The target is a DUF5659 domain-containing protein from Candidatus Uhrbacteria.

Target sequence, possibly a single domain of the protein: MKNEIVKNSDLGVSACWLAKGGILERLEPIDHRRVAFVFQLEDWMKADEQRFWNDTLLINAKAYFSAIKELKLRLHASSGTTL

Starting antibody Fv, with each chain numbered sequentially: VH: EVQLVQSGGGLVQPGRSLRLSCTASGFTFSESEMSWVRQAPGKGLEWVGFIRRKGDNYTTEYAASVKGRFTISRDDSKSIAYLQMNSLKTEDTAVYYCTRDTPNSSYWGQGTLVTVSS VL: DVVMTQSPLSLPVTPGEPASISCRSSQSLLNDFDFSLLDWYLQKPGQSPQLLIYLASRRDSGVPDRFSGSGSGTDFTLKISRVEAEDVGVYYCMQAFDDTSYTFGPGTKVDIK

Here is the predicted structure of the unmutated complex.
Amino acid sequence: MKNEIVKNSDLGVSACWLAKGGILERLEPIDHRRVAFVFQLEDWMKADEQRFWNDTLLINAKAYFSAIKELKLRLHASSGTTL
Amino acid sequence: EVQLVQSGGGLVQPGRSLRLSCTASGFTFSESEMSWVRQAPGKGLEWVGFIRRKGDNYTTEYAASVKGRFTISRDDSKSIAYLQMNSLKTEDTAVYYCTRDTPNSSYWGQGTLVTVSS
Amino acid sequence: DVVMTQSPLSLPVTPGEPASISCRSSQSLLNDFDFSLLDWYLQKPGQSPQLLIYLASRRDSGVPDRFSGSGSGTDFTLKISRVEAEDVGVYYCMQAFDDTSYTFGPGTKVDIK
Repeated sequence: MKNEIVKNSDLGVSACWLAKGGILERLEPIDHRRVAFVFQLEDWMKADEQRFWNDTLLINAKAYFSAIKELKLRLHASSGTTL
Repeated sequence: EVQLVQSGGGLVQPGRSLRLSCTASGFTFSESEMSWVRQAPGKGLEWVGFIRRKGDNYTTEYAASVKGRFTISRDDSKSIAYLQMNSLKTEDTAVYYCTRDTPNSSYWGQGTLVTVSS
Repeated sequence: DVVMTQSPLSLPVTPGEPASISCRSSQSLLNDFDFSLLDWYLQKPGQSPQLLIYLASRRDSGVPDRFSGSGSGTDFTLKISRVEAEDVGVYYCMQAFDDTSYTFGPGTKVDIK
């Protein structure tokens, strides 16, 4: 089976995936303003995305907070200004 | 090489319609947002609107000054973006640019003059 | 709509001198990722506009390092450390925070005095 991926540009959903142990493969720029977070696909990810938008997703609060910080840190560290 | 080649401008009377075309090459058109920006003679830049990429369901947004009169569309199979301008007013006289954003740049067409005059 | 202002509107310069252009927005341009969605464009005489700076401070590919952007939220600055003759033209800031209505500043004309 090939490694399948799933992408999302939403910080909240992506942080939920990361906080639940999703593996972030890379950041993929869409244009000079937007980025997609690219994860290895797990069966639970699409269902949790639906739960996120339906206000029914439960998640460890500290894990979610840490995931938000990590995604922002990675995005800022990937800037072209360090070239 | 990325290119945006524009066509379709000209002189029209108020109340008439005109369609501008923007033909793209050198990149994956269906993955790009396309914007229209205009510049009245001797004036600054004014954003007109955009059409989002296929992955964002081709949604559109328009400046208040053109909403309801202008329509942005695209044909990904031909790599063309369109600006349909209806009910043209003299205030719509401008050079119209199509533009495409990339992760670390933007590309602009050469501009197409539209003159709305009786 | 987000209102963008620029200062000064006209900036005569001598080659080799620094230049500084201010841009202000009527509301914060800071997004959920802590980037300010502010672009700087240059339109040289007779040419289409070109991107210089995006996300307030990042240079577009091929833009000389004498151009720098700074600021966050509502107050932004474009600096040219040593103006060259090819830098003449009109500089525009643009906000892309409100993705239903992008807006440009009025422009700053930079010219050799």

All structures and binding effects here come from computation, not measurement.

## Light-chain Leu55

The first candidate puts phenylalanine in place of light-chain Leu55, a CDR-L2 residue that only grazes the target's His32 and Arg33. The substitution is predicted to weaken binding, so the starting design remains the incumbent.

The ring packs against target His32 and Leu83, but light-chain Asp39 loses its salt bridge to target Arg33, and light-chain Leu51 leaves target His32. The added bulk may cost its neighbors more than it contributes.

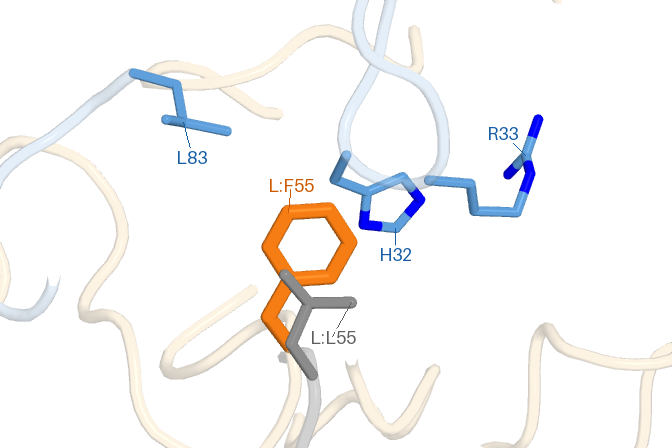
Phenylalanine (orange) in place of light-chain Leu55 (gray), with target His32, Arg33 and Leu83 in blue. The close-ups each come from a single predicted structure, whose polar contacts are dashed; the description keeps to bonds found in a majority of the models.

## Heavy-chain Asp101

In CDR-H3, heavy-chain Asp101 rests against target His32 and forms a salt bridge with target Arg33. With glutamate in its place, predicted binding is essentially unchanged, and the incumbent stays.

The longer acid gives up the salt bridge and gains a hydrogen bond to target His32, apparently an even trade.

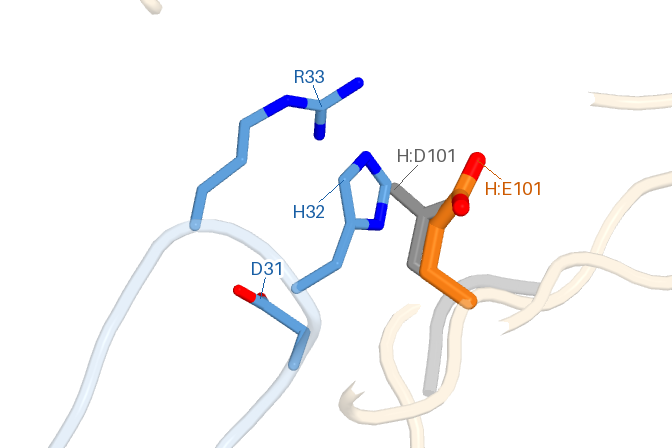
Glutamate in place of heavy-chain Asp101, beside target Asp31, His32 and Arg33.

## Light-chain Asp32 and Tyr54

Next come leucine in place of light-chain Asp32, which has a backbone hydrogen bond to target Lys72, and glutamine in place of light-chain Tyr54, a framework residue lying against target His32. Predicted binding is sharply reduced, and both are dropped.

No reliable binding pose emerges. Losing an aromatic surface beside the histidine could matter, but the two effects cannot be separated.

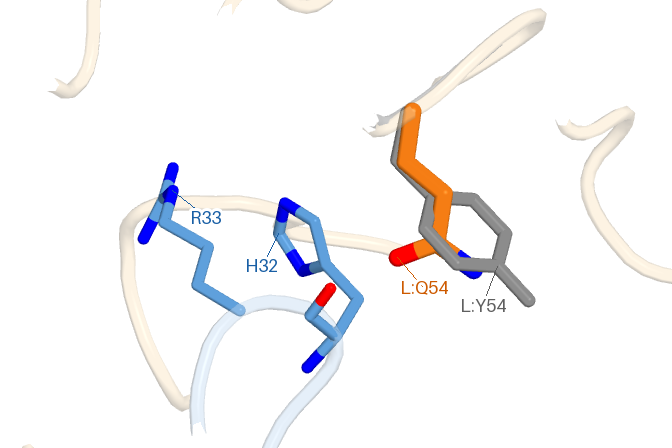
Glutamine in place of light-chain Tyr54, overlaid on the incumbent's pose near target His32 and Arg33.

## Heavy-chain Glu33 and Asp101

This candidate has tryptophan in place of heavy-chain Glu33, a CDR-H1 acid near the like-charged target Asp31, and leucine in place of heavy-chain Asp101, the partner of target His32 and Arg33. The pair is predicted to weaken binding greatly and is discarded.

The antibody cannot be placed with confidence. Any relief of charge repulsion is perhaps outweighed by bringing two hydrophobic side chains to a polar loop.

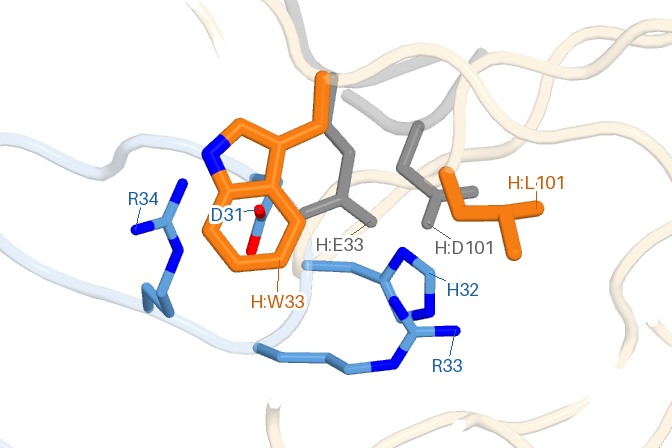
Tryptophan and leucine in place of heavy-chain Glu33 and Asp101, overlaid on the incumbent's pose with target Asp31 through Arg34.

## Heavy-chain Asn104, light-chain Phe33 and Phe35

Threonine goes in place of heavy-chain Asn104, which brushes target His32. In CDR-L1, tryptophan goes in place of light-chain Phe33, which packs against target Leu11, Phe37 and Leu75, and isoleucine in place of light-chain Phe35, which covers target Leu75 and His76. Predicted binding falls steeply, and none is kept.

There is no dependable pose to inspect. Tryptophan may be too large for this hydrophobic patch, though either companion could also be responsible.

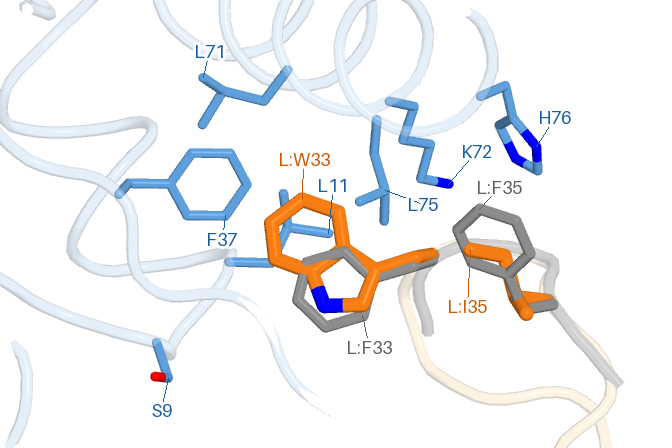
Tryptophan and isoleucine in place of light-chain Phe33 and Phe35, near target Leu11, Phe37, Leu75 and His76.

## Heavy-chain Thr102

Here glutamine stands in place of heavy-chain Thr102, whose backbone hydrogen-bonds to that of target His32. Predicted binding stays about level, so threonine remains.

Glutamine makes only glancing contact with target Asp31 and His32, while heavy-chain Asp101 picks up a hydrogen bond to that histidine. The new bond may offset the lost one.

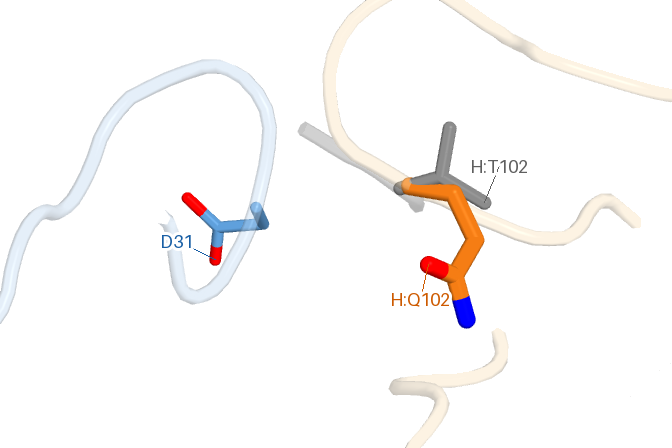
Glutamine in place of heavy-chain Thr102, beside target Asp31.

## Heavy-chain Asn104, light-chain Asp34 and Leu55

Threonine again appears in place of heavy-chain Asn104, now with tyrosine in place of light-chain Asp34 and asparagine in place of light-chain Leu55. Of the old residues, only the aspartate makes substantial contact, packing against target Lys72 in a salt bridge. The combination is predicted to weaken binding severely, and the incumbent holds.

The bound arrangement is uncertain. Tyrosine cannot supply the lost negative charge, which makes it a plausible but unproven cause.

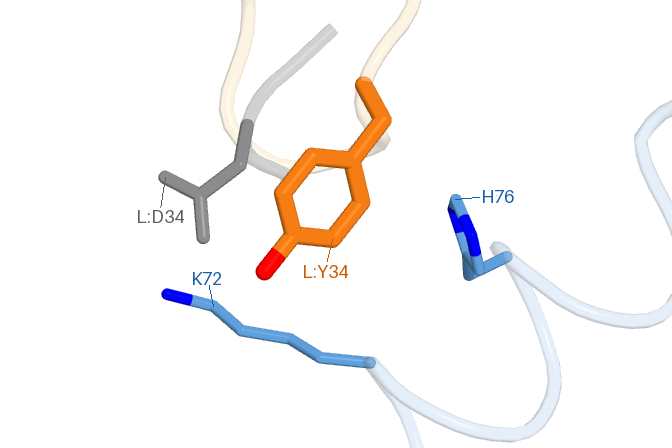
Tyrosine in place of light-chain Asp34, with target Lys72 and His76.

## Light-chain Phe33 and Tyr54

Isoleucine in place of light-chain Phe33, on the target's hydrophobic patch, is paired with serine in place of light-chain Tyr54, next to target His32. Predicted binding is much reduced, and neither carries forward.

No trustworthy complex results. Isoleucine's branching near the backbone might fit poorly, or serine might leave a gap where the ring was.

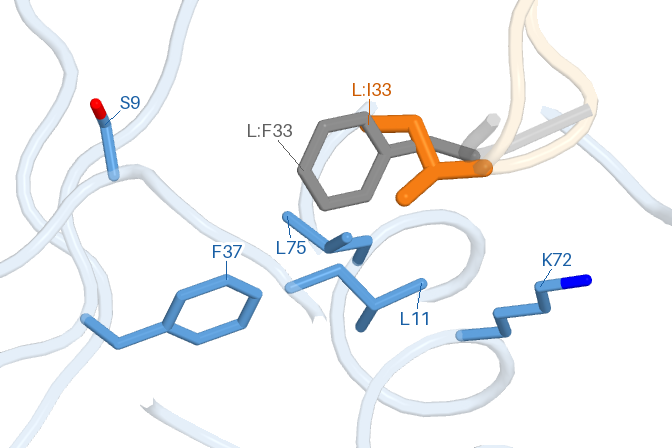
Isoleucine in place of light-chain Phe33, facing target Leu11, Phe37 and Leu75.

## Light-chain Leu55 revisited

This time valine goes in place of light-chain Leu55, at the fringe of target His32 and Arg33. Predicted binding is about the same, and leucine stays.

Valine just skims target His32. The position seems to tolerate a smaller aliphatic side chain more readily than the earlier phenylalanine.

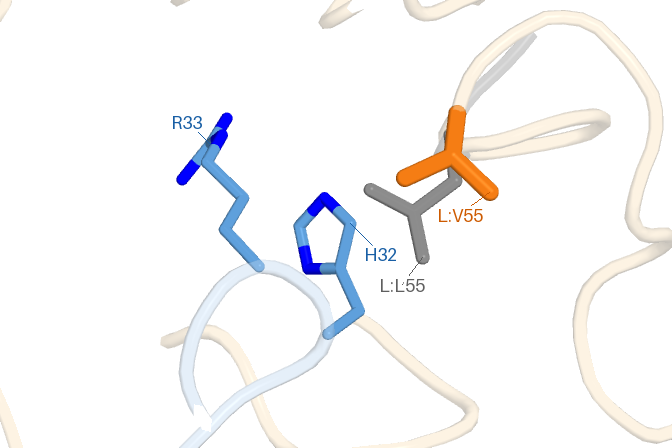
Valine in place of light-chain Leu55, near target His32 and Arg33.

## Heavy-chain Asn104 and light-chain Phe33

This candidate puts serine in place of heavy-chain Asn104, at the edge of target His32, and leucine in place of light-chain Phe33, against target Leu11, Phe37 and Leu75. Together they are predicted to strengthen binding, and the candidate becomes the incumbent.

Leucine packs against target Leu11 and Leu75 and preserves a backbone hydrogen bond to target His76, while serine remains peripheral. Leucine may fit the patch more comfortably, but the contacts offer no clear explanation, and neither substitution is tested alone.

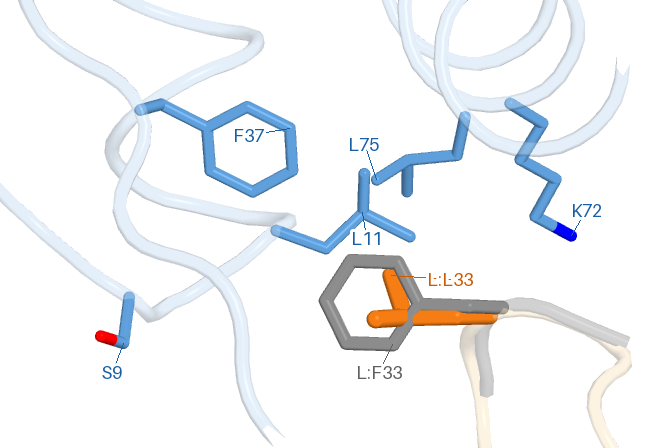
Leucine in place of light-chain Phe33, with target Leu11, Phe37 and Leu75.

## Heavy-chain Thr102 and light-chain Asp34

The new incumbent receives tyrosine in place of heavy-chain Thr102, by the target's His32 loop, and histidine in place of light-chain Asp34, the charge partner of target Lys72. Predicted binding drops heavily, so both are set aside.

The model settles on no convincing pose. A mostly neutral histidine would probably forfeit the salt bridge, and tyrosine could crowd CDR-H3.

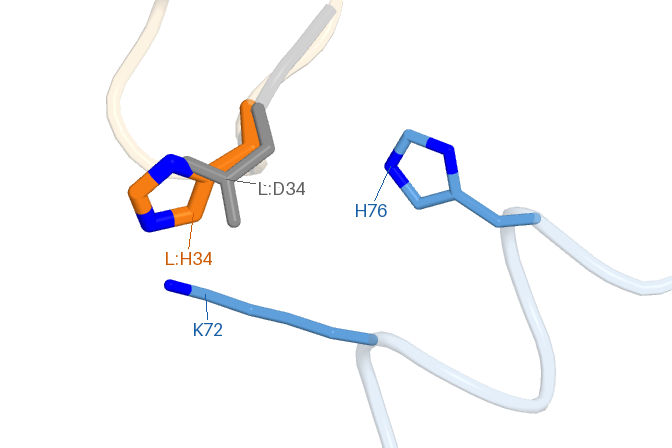
Histidine in place of light-chain Asp34, overlaid on the incumbent's pose beside target Lys72 and His76.

## Heavy-chain Pro103, light-chain Phe35 and Tyr102

Isoleucine goes in place of heavy-chain Pro103, which contacts target Pro29 and Asp31. With it come leucine in place of light-chain Phe35, on target Leu75 and His76, and methionine in place of light-chain Tyr102, a CDR-L3 residue that scarcely reaches target Arg33. Predicted binding is improved, and all three join the incumbent.

The pose shifts. Isoleucine packs against target Pro29 and Val35 and makes a backbone-to-backbone hydrogen bond with target Asp31, possibly because it has the amide hydrogen that proline lacks. Leucine keeps its predecessor's contacts, and methionine meets target His32. Heavy-chain Glu33 now hydrogen-bonds to that histidine, while heavy-chain Asp101 loses its packing there and its salt bridge to target Arg33. Credit belongs to the set as a whole.

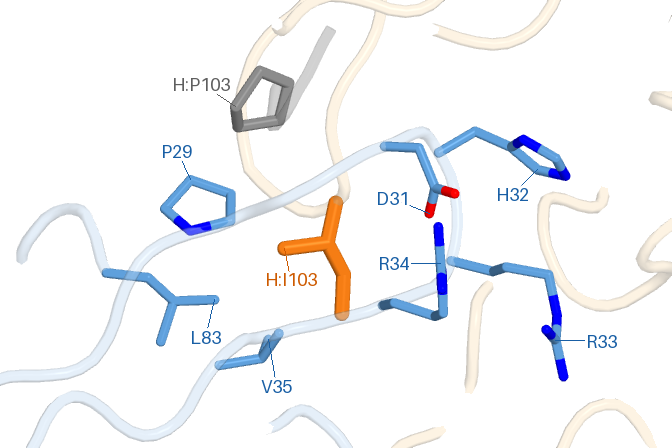
Isoleucine in place of heavy-chain Pro103, with target residues including Pro29, Asp31 and Val35.

## Light-chain Asp99

In CDR-L3, glutamate is tried in place of light-chain Asp99, which packs against target Arg33 and forms a salt bridge with it. The substitution is predicted to weaken binding drastically, so aspartate stays.

Both contacts survive, but the pose moves. Although CDR-H3 gains contacts, heavy-chain Glu33 loses its packing on target Asp31 and its bond to the backbone of target His32. Accommodating one extra methylene may push the wider interface out of alignment.

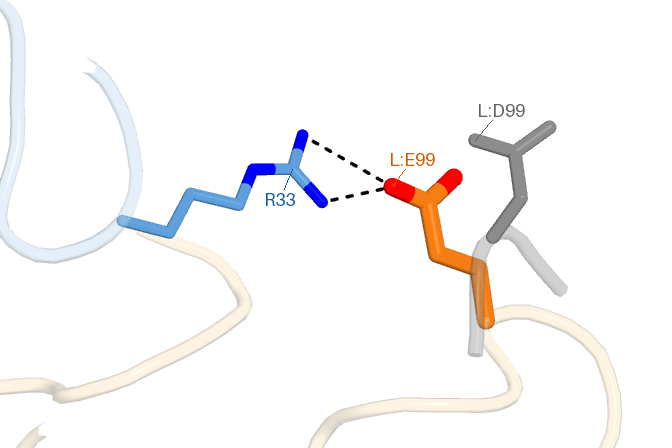
Glutamate in place of light-chain Asp99 beside target Arg33, with the incumbent overlaid on the new pose.

## Heavy-chain Asp101 revisited

In the incumbent's pose, heavy-chain Asp101 now makes only faint contact with target Asp31 and His32. Lysine in its place is predicted to strengthen binding and is carried forward.

Lysine packs against target His32, and their backbones share a hydrogen bond. Light-chain Tyr54 gains a bond to the backbone of target Leu83, though heavy-chain Glu33 loses one to the backbone of target His32. With the old salt bridge already gone, reversing the charge probably costs little, and it may suit the nearby target Asp31.

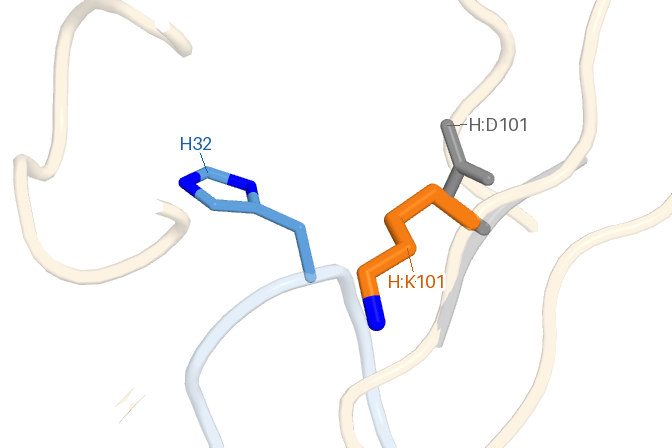
Lysine in place of heavy-chain Asp101, next to target His32.

## Heavy-chain Thr102, light-chain Leu33 and Asp34

Glycine goes in place of heavy-chain Thr102, now resting on target Pro29. Phenylalanine returns in place of light-chain Leu33, which here contacts target Leu11, Phe37 and Leu75, and tyrosine goes in place of light-chain Asp34, still paired with target Lys72. Predicted binding is greatly reduced, leaving the incumbent as it is.

Without a credible pose, the cause stays open. A looser CDR-H3, a bulkier CDR-L1 and a missing salt bridge could all contribute.

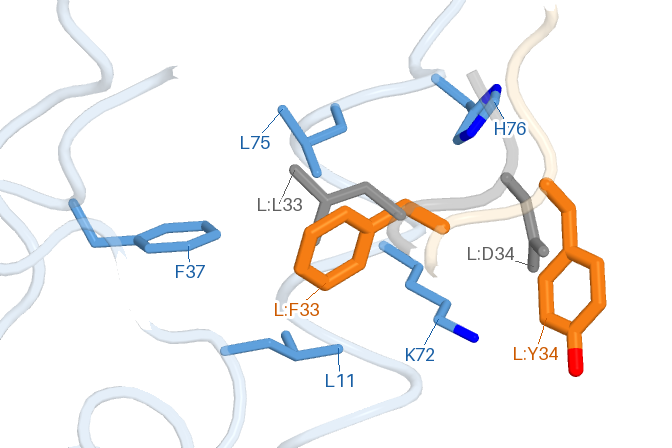
Phenylalanine and tyrosine in place of light-chain Leu33 and Asp34, overlaid on the incumbent's pose near target Leu11, Phe37, Lys72, Leu75 and His76.

## What the target wants

The best design carries heavy-chain Lys101, Ile103 and Ser104 with light-chain Leu33, Leu35 and Met102. Its predicted binding is far stronger than the starting design's, and its interface is modelled with confidence.

Final sequence: VH: EVQLVQSGGGLVQPGRSLRLSCTASGFTFSESEMSWVRQAPGKGLEWVGFIRRKGDNYTTEYAASVKGRFTISRDDSKSIAYLQMNSLKTEDTAVYYCTRKTISSSYWGQGTLVTVSS VL: DVVMTQSPLSLPVTPGEPASISCRSSQSLLNDLDLSLLDWYLQKPGQSPQLLIYLASRRDSGVPDRFSGSGSGTDFTLKISRVEAEDVGVYYCMQAFDDTSMTFGPGTKVDIK

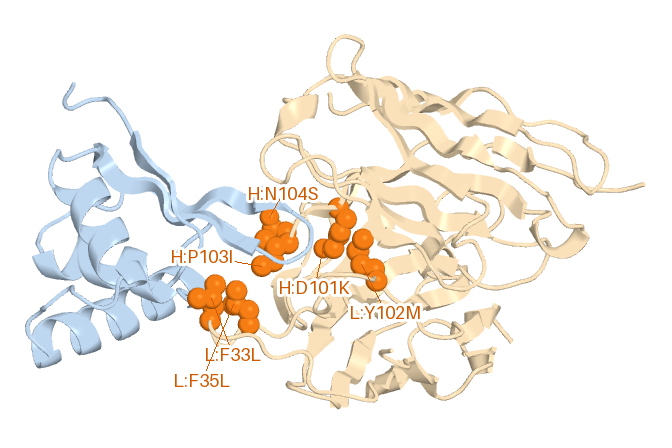
The final complex, with the target pale blue, the antibody pale orange and the substituted side chains as orange spheres.

The predictions favor a binder that holds two areas of the target. Along target Pro29 to Val35, they favor backbone hydrogen bonds supported by packing, as lysine and isoleucine provide at heavy-chain positions 101 and 103. Heavy-chain Glu33 and Phe50 and light-chain Met102 surround target His32 with polar and nonpolar partners. Heavy-chain Asp56 supplies an acid for target Arg34, and beside target Arg33, light-chain position 99 does much better with aspartate than glutamate.

Around target Leu11, Phe37, Leu75 and His76, the favored designs have leucines at light-chain positions 33 and 35, with Asp34 between them pairing with target Lys72. Every candidate that replaces light-chain Asp34 or Tyr54 fares far worse, so both look worth keeping, although the evidence for these four positions comes only from combined substitutions.

The predictions argue against added aromatic bulk, directly at light-chain position 55 and more tentatively in CDR-L1 and at heavy-chain positions 33 and 102. Overall, they favor medium-sized aliphatic side chains for packing, and acids whose length suits the target's charges.